Engineer: The target is the probable nicotinate-nucleotide adenylyltransferase of Staphylococcus aureus.

Target sequence: MKKIVLYGGQFNPIHTAHMIVASEVFHELQPDEFYFLPSFMSPLKKHNNFIDVQHRLTMIQMIIDELGFGDICDDEIKRGGQSYTYDTIKAFKEQHKDSELYFVIGTDQYNQLEKWYQIEYLKEMVTFVVVNRDKNSQNVENAMIAIQIPRVDISSTMIRQRVSEGKSIQVLVPKSVENYIKGEGLYEH

Starting minibinder: GLSEKELLQKRFEDVAAILWSKRLADDENVRDWRAMAKKMSLEEFMEFLREEGVEEEFIEMLR

The two are predicted to dock like this:
């Protein structure tokens, strides 16, 4: 069976900590396919930090080019953000019936996982991959995978704020993404 | 009796689970927002979330 990893996020922007997660998961699981799954962000919410979706997709592709693996799944963008994770995974599974699906989440998401819509059915469709940045080991359900990654406290919010303040984002994103953000004037106000 | 601050924290965790399940927030968003909730009044935090793009229906769950 084909192994497919799905790594979801807003990626606004995608950054070095996302690269670390993607790399650690990819090399640990050695999947046949790895998808970045950008979430829909409503254009009607042009407050604070909204950028055109094509900018997010372009920056994700730059990260993919740097990593040497991965593809973009734009299903949630096309759908308009009207569905739960369950809906996205169900549709994806129907298009990939002969595949083992792996869905990446953080520790905080794992700790609240039982509250997710249709979580028991979702557990039947994917193997959750719980990425832990904390020094303490994360014990997870037997059907799930725990991966310990280097502790790096980089966030999209930190990057956006540095840009708005005229501060450096060097190394917080790869050089190509840094140049793109500056060249397009993203996150400046 | 939960204190006003403890009640906000509890309600925020319920909101966070919904937002994650609906693909409306990432792990890093909720971590940052949790920190802000500790520093703000209920009304300040609700306005902060509006500015972050959280839809009103989820924000109202904090009341």
């Amino acid at each position: 069976m084909k192994k497919i990893v799905l790594y979801g996020g807003q990626f606004n922007p995608i950054h070095t900590a996302h690269m670390i997660v993607a790399s650690e998961v990819f090399h640990e699981l050695q999947p046949d396919e790895f998808y970045f799954l950008p979430s829909f962000m409503s254009p009607l919410k042009k407050h604070n930090n909204f950028i055109d979706v094509q900018h997010r997709l372009t920056m994700i592709q730059m990260i993919i080019d740097e990593l040497g693996f991965g593809d973009i799944c734009d299903d949630e963008i096309k759908r308009g953000g009207q569905s739960y994770t369950y809906d996205t995974i169900k549709a994806f599974k129907e298009q990939h019936k002969d595949s083992e699906l792996y869905f990446v989440i953080g520790t905080d998401q794992y700790n609240q996982l039982e509250k997710w819509y249709q979580i028991e059915y979702l557990k039947e469709m994917v193997t959750f991959v719980v990425v832990n940045r904390d020094k303490n080991s994360q014990n997870v359900e037997n059907a799930m995978i725990a991966i310990q990654i280097p502790r790096v406290d980089i966030s999209s919010t930190m990057i956006r704020q540095r840009v708005s303040e005229g501060k450096s984002i060097q190394v917080l994103v790869p050089k190509s993404v840094e140049n793109y953000i500056k060249g397009e004037g993203l996150y400046e106000h | 009796g939960l204190s006003e601050k403890e009640l906000l924290q509890k309600r925020f965790e319920d909101v966070a689970a919904i937002l994650w399940s609906k693909r409306l927030a990432d792990d890093e968003n909720v971590r940052d927002w949790r920190a802000m909730a500790k520093k703000m009044s209920l009304e300040e935090f609700m306005e902060f979330l509006r500015e972050e793009g959280v839809e009103e229906e989820f924000i109202e769950m904090l009341r």

Analyst: All structures and binding changes here are computed, with no measurement to confirm them.

Engineer: What does Glu28Arg/Glu52Leu in the binder do to predicted target engagement?

Analyst: It probably weakens it greatly, leaving no reliable pose. Glu28, in the binder's second helix, hydrogen-bonds to target His15 and Ser156, while Glu52, in the third, only grazes Asn49 and Arg160. A longer, positive side chain may not suit the site around Glu28, though either mutation could be responsible.

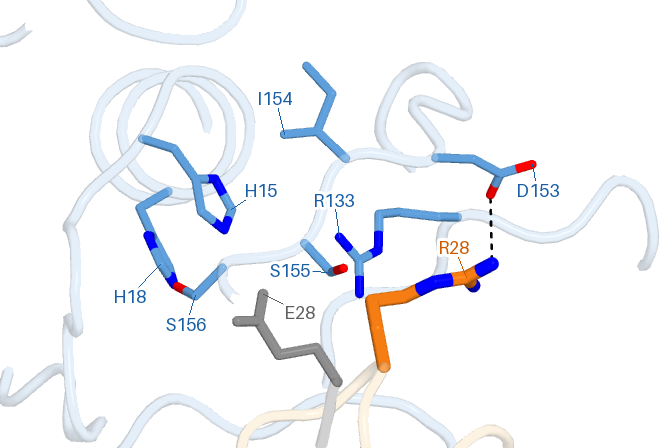
Glu28Arg near target His15, Ser155 and Ser156, with the old side chain gray, the new one orange and target residues blue. Each close-up shows one of several predicted models, with close polar atoms joined by dashes; a bond that most other predictions lack is treated as absent in the text.

Engineer: Is Asp26Leu/Arg50Thr predicted to outperform its parent, the best design so far?

Analyst: No, it underperforms. Asp26, in the loop after the binder's first helix, hydrogen-bonds to the backbone of target Gln10. Leucine rests against Gly9 and His18 but cannot make that bond. Thr50, in the third helix, merely brushes the target, and binder Glu28 loses its bonds to Ser156. Those polar losses may outweigh the gains elsewhere.

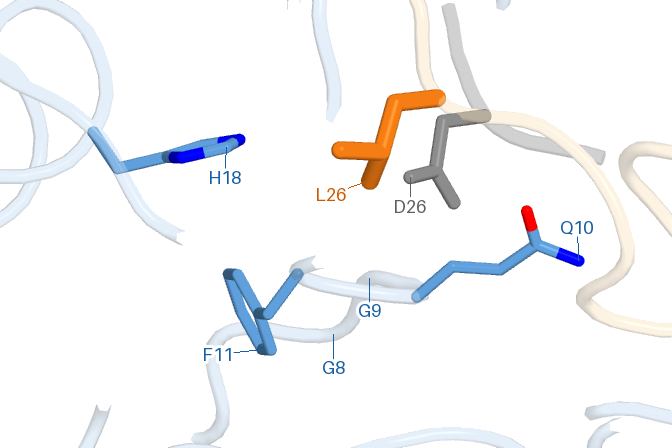
Asp26Leu beside target Gly9, Gln10 and His18.

Engineer: Does Ser21Val/Lys22Ser weaken the modelled interaction?

Analyst: Yes, severely, and no convincing complex emerges. At the end of the binder's first helix, Ser21 bonds through its backbone to target Thr85 and through its hydroxyl to the Tyr117 backbone, while Lys22 lies against Tyr84. Valine lacks the hydroxyl and serine lacks lysine's reach, so either loss could matter.

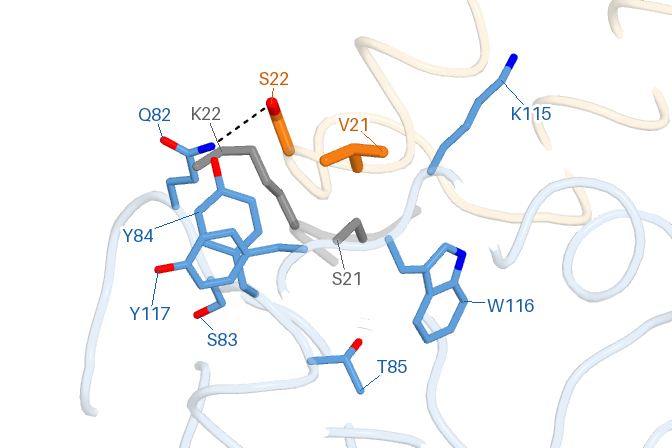
Ser21Val/Lys22Ser near target Tyr84, Thr85, Trp116 and Tyr117.

Engineer: If Arg23Ala were the only difference from the parent, would predicted binding stay the same?

Analyst: No, it would fall sharply, with no dependable pose. From the binder's loop, Arg23 forms a salt bridge with target Glu76, hydrogen-bonds to the Leu37 backbone and touches Gly8, Ser39 and Thr85. A methyl group replaces neither polar bond, which plausibly matters in this parent.

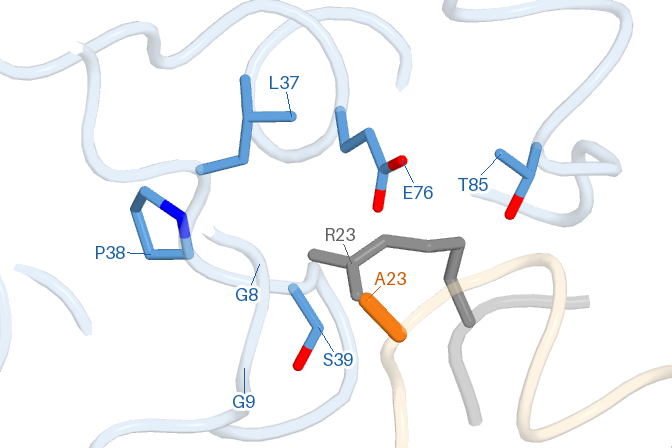
Arg23Ala near target Leu37, Ser39, Glu76 and Thr85.

Engineer: What is the forecast for Arg23Tyr?

Analyst: Probably much weaker engagement, and the binder's placement is uncertain. Tyrosine offers bulk and a hydroxyl, but its rigid, neutral ring cannot reproduce arginine's salt bridge to target Glu76. Size alone seems to be no substitute.

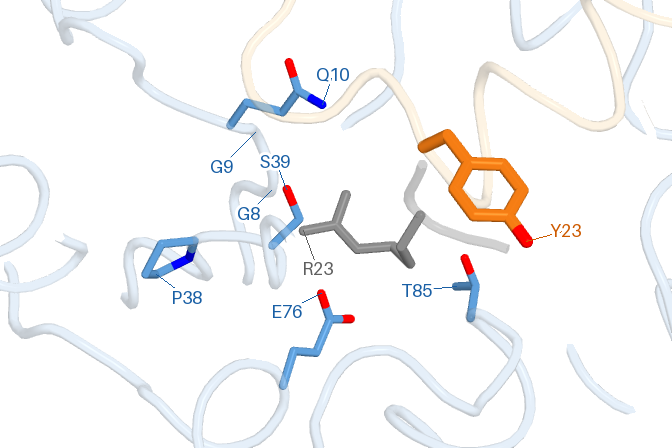
Arg23Tyr laid onto the parent's pose, near target Ser39, Glu76 and Thr85.

Engineer: Is Arg23Ile expected to beat the parent?

Analyst: No, it falls far short, again without a trustworthy pose. Isoleucine branches close to the backbone and has no polar group for target Glu76 or the Leu37 backbone. I infer that hydrophobic filling suits this pocket poorly.

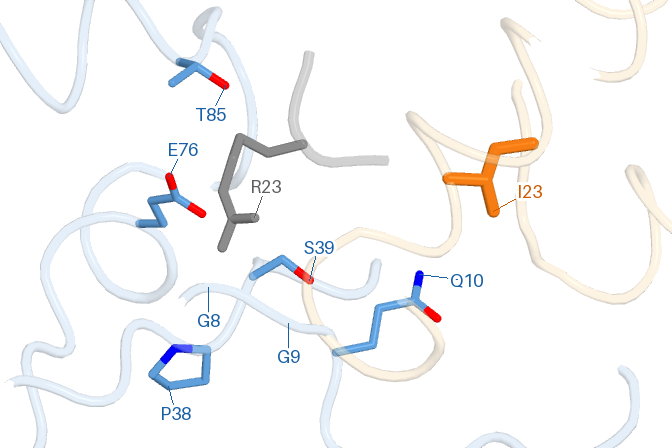
Arg23Ile laid onto the parent's pose, near target Gly8, Glu76 and Thr85.

Engineer: Does Glu13Phe/Ala17Phe loosen the predicted interaction?

Analyst: Yes, greatly. Both sit in the binder's first helix. Phe13 gives up glutamate's hydrogen bond to target Gln112, while Phe17 extends alanine's contact with Lys115 to Trp116. Meanwhile, binder Asp14 loses its salt bridge to Lys115, Trp20 leaves Trp116, and Ser21 loses its bond to Tyr117. The rings may be crowding the helix out of position.

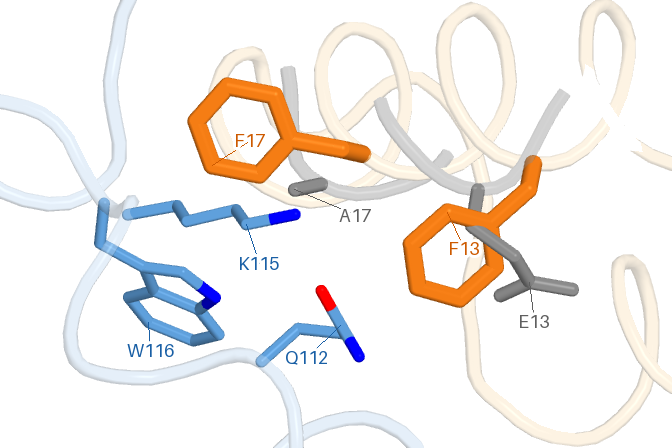
Glu13Phe/Ala17Phe beside target Gln112, Lys115 and Trp116.

Engineer: With Arg50Tyr as the only change, would computed binding hold steady?

Analyst: No, it would increase, and this becomes the parent. Arg50 has no lasting target contact, and tyrosine only skims Lys45 and His47, as threonine did, so local contacts explain little. Elsewhere, binder Ala17 reaches target Gln112, Arg23's backbone bonds to Ser39, and Asp26 bonds to the Phe11 backbone, although Glu28 releases Ser156. The benefit may be indirect.

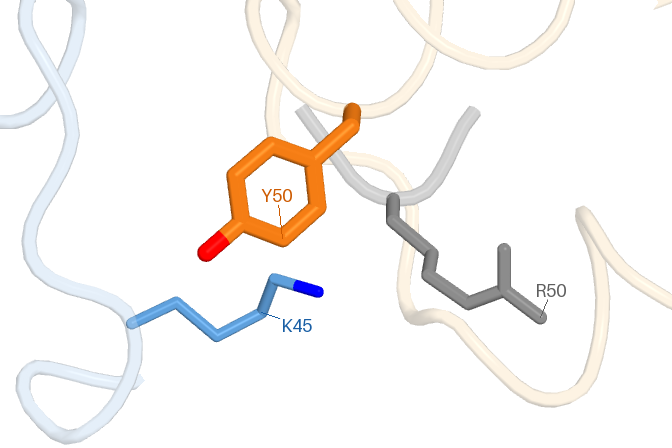
Arg50Tyr near target Lys45.

Engineer: How should Leu24Phe/Glu52Arg affect engagement?

Analyst: It probably weakens it. In the binder's loop, Phe24 keeps leucine's backbone bond to target Gln10 and its contact with Gln82. In this parent, Glu52 hydrogen-bonds to Asn49 and Thr157 and pairs with Arg160. Arginine loses all that and just grazes His47. Charge reversal is the likelier cause, though it is not isolated.

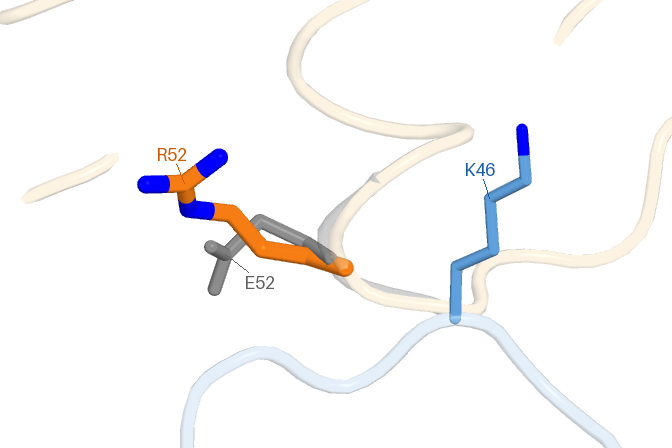
Glu52Arg near target Lys46, with the old binder laid onto the new pose.

Engineer: Does Leu24His outperform the parent in the predictions?

Analyst: No, it does worse. Histidine retains the backbone bond to target Gln10 and the contact with Gln82. Binder Lys22 gains contact with Gln82, while Val54 loses a backbone bond to Lys45. These small shifts do not clearly explain the decline.

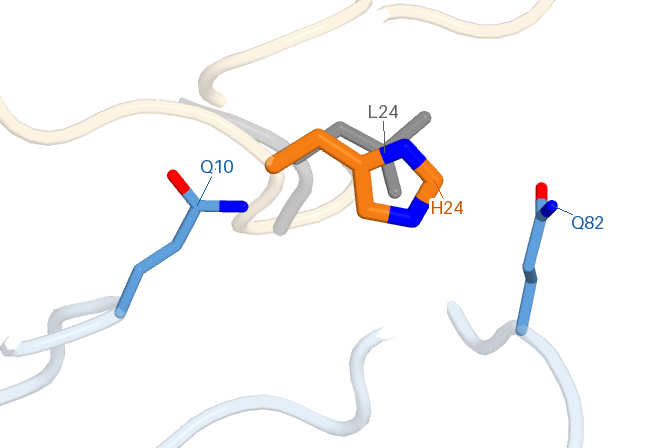
Leu24His beside target Gln10 and Gln82.

Engineer: Is Arg23Leu/Asp27Leu expected to weaken the interaction?

Analyst: Yes, drastically, and the binder finds no credible position. Two salt bridges are removed: Arg23 to target Glu76, and Asp27, at the start of the second helix, to target Arg133. Asp27 also sits near the like-charged Asp108, but any relief of that repulsion is evidently insufficient. The mutations' separate costs are unknown.

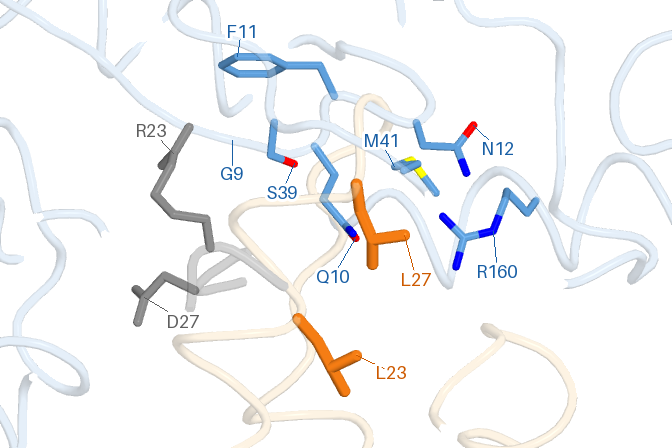
Arg23Leu/Asp27Leu laid onto the parent's pose, near target Gln10, Phe11 and Ser39.

Engineer: If only Trp20Ser/Met36His differed from the parent, would modelled binding remain the same?

Analyst: No, it would rise, and both mutations carry forward. Trp20, in the binder's first helix, lies across target Asp108, Gln109, Gln112 and Trp116, while serine keeps just Trp116. His36, in the second helix, lightly touches Thr157, where methionine had no stable contact.

Binder Ala25 now bonds through its backbone to Gln109, and Asp27 reaches Gly106 and the Asp108 backbone, although Asp26 and Asn29 lose contacts. Removing the large ring may let the loop settle closer, but neither mutation is tested alone.

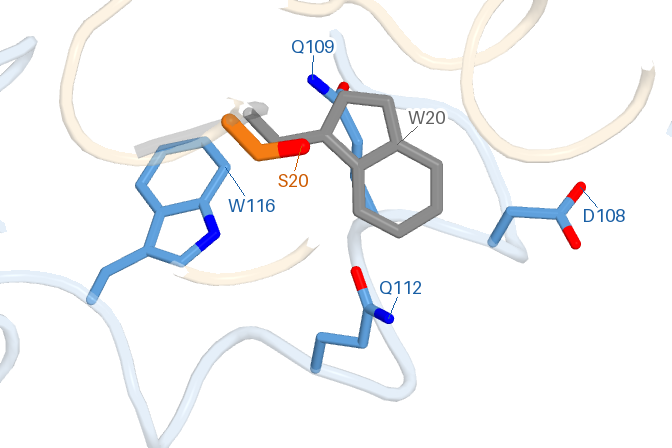
Trp20Ser beside target Asp108, Gln109, Gln112 and Trp116.

Engineer: What consequence is predicted for Ser21Glu/Glu52Tyr?

Analyst: Probably far weaker engagement. Glu21 keeps the backbone pairing with target Thr85 and touches Tyr84, Trp116 and Tyr117, but lacks serine's bond to the Tyr117 backbone. Tyr52 forfeits the Arg160 salt bridge and the bonds to Asn49 and Thr157. Binder Ala25 and Arg31 also lose bonds. Several glancing contacts seem a poor trade for well-placed polar ones.

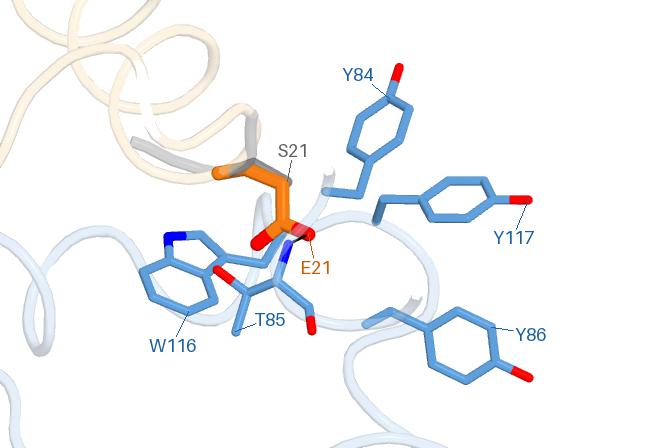
Ser21Glu beside target Tyr84, Thr85, Trp116 and Tyr117.

Engineer: Would Glu55Met be expected to surpass the parent?

Analyst: No, it does far worse and yields no reliable complex. Glu55, in the loop after the binder's third helix, rests against target Lys45. A negative charge may help beside that lysine, but such a modest contact hardly explains so large a drop.

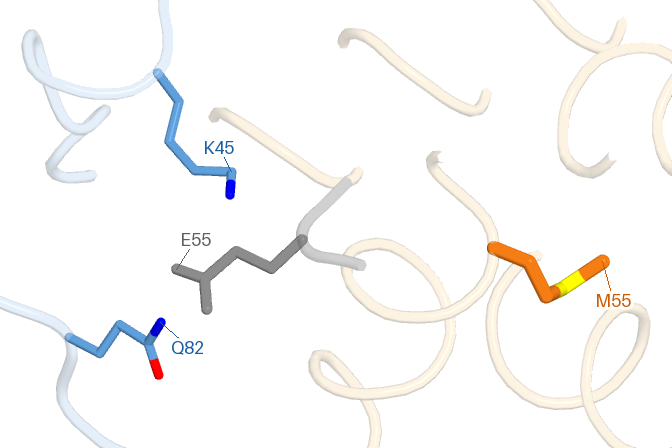
Glu55Met laid onto the parent's pose, near target Lys45 and Gln82.

Engineer: Does Arg23Gly/Asn29Asp weaken the computed interaction?

Analyst: No, it tightens, giving a new parent. Gly23 gives up the salt bridge to target Glu76, but its backbone bonds to Gln10 and Ser39. In the second helix, Asn29 only brushed Gln10, whereas Asp29 bonds to the Thr157 side chain and the backbones of Ser156 and Thr157. Binder Asp26 regains Phe11, though Ser21 and Glu28 lose hydrogen bonds.

Engineer: How does that fit with the other replacements of Arg23?

Analyst: It shows that arginine is dispensable in this setting. Glycine may allow a close backbone approach that even alanine hinders. Alternatively, Asp29 may compensate, since a carboxylate suits the exposed backbone NH groups at the start of a target helix. The parent has also changed, so glycine cannot take the credit alone.

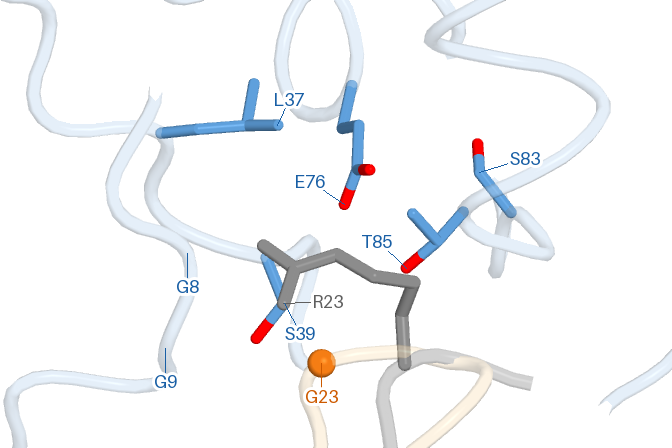
Arg23Gly near target Leu37, Ser39, Glu76 and Thr85.

Engineer: With Gly23Ile/Asp26Glu as the sole difference, would predicted binding be unchanged?

Analyst: No, it would decrease greatly. Ile23 nestles against target Gly8, Gly9, Leu37, Ser39 and Phe103 but loses the backbone pairing with Gln10. Glu26 preserves aspartate's hydrogen bonds to Gln10, Phe11 and His18. Binder Asp27 loses its bridge to Arg133, and Lys22 its bond to Gln82. The added bulk may displace the loop, consistent with isoleucine's earlier result.

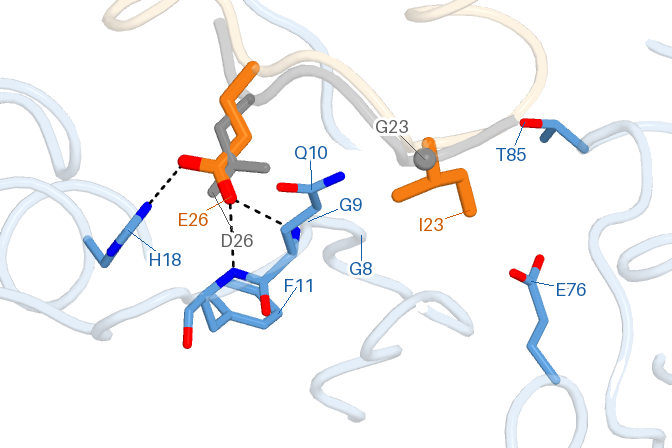
Gly23Ile/Asp26Glu near target Gly8, Gly9, Gln10, Phe11 and His18.

Engineer: What should Glu55Asp do to engagement?

Analyst: Probably little, so the parent stays. Glu55 now hydrogen-bonds to target Gln82, and aspartate does likewise, although binder Lys22 loses its bond there. Given the methionine result, the acidic group seems to matter more than its reach.

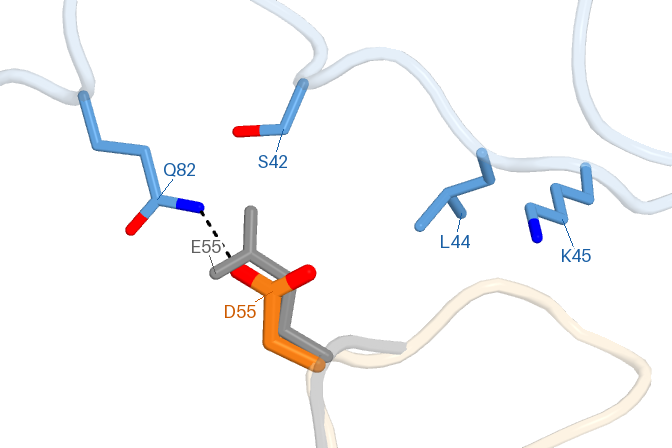
Glu55Asp near target Lys45 and Gln82.

Engineer: Which design comes out best overall?

Analyst: The one carrying Trp20Ser/Arg23Gly/Asn29Asp/Met36His/Arg50Tyr. It is predicted to bind far better than the start, with a confidently modelled interface.

Final sequence: GLSEKELLQKRFEDVAAILSSKGLADDEDVRDWRAHAKKMSLEEFMEFLYEEGVEEEFIEMLR

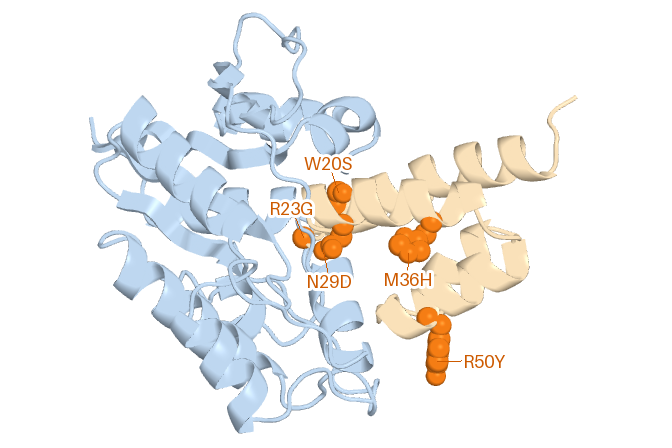
The final complex, with the target pale blue, the binder pale orange and side chains that differ from the start as orange spheres.

Engineer: What does this target want from a binder?

Analyst: The predictions favor a close-fitting, largely polar surface. Along the binder's first helix, Glu13 and Asp14 meet target Gln112 and Lys115, compact Ala17 and Ser20 follow, and Ser21 pairs with the Thr85 backbone. In the loop, they favor Gly23 in the company of Asp29, leucine at 24, and Asp26 bonding to target Gln10, Phe11 and His18.

In the second helix, binder Asp27 pairs with target Arg133, Glu28 lies by His15, Asp29 bonds to Ser156 and Thr157, and Arg31 and Arg34 pair with Asp108. Further along, the predictions favor tyrosine at 50, Glu52 facing target Arg160, and either acid at 55.

They disfavor hydrophobic side chains at binder position 23, paired aromatic rings at 13 and 17, and larger residues at 21. Variants that reverse or remove the charges at 26, 27, 28, 52 or 55 also fare worse. Much of this rests on paired mutations, but the modelled trend favors keeping polar bonds over adding bulk.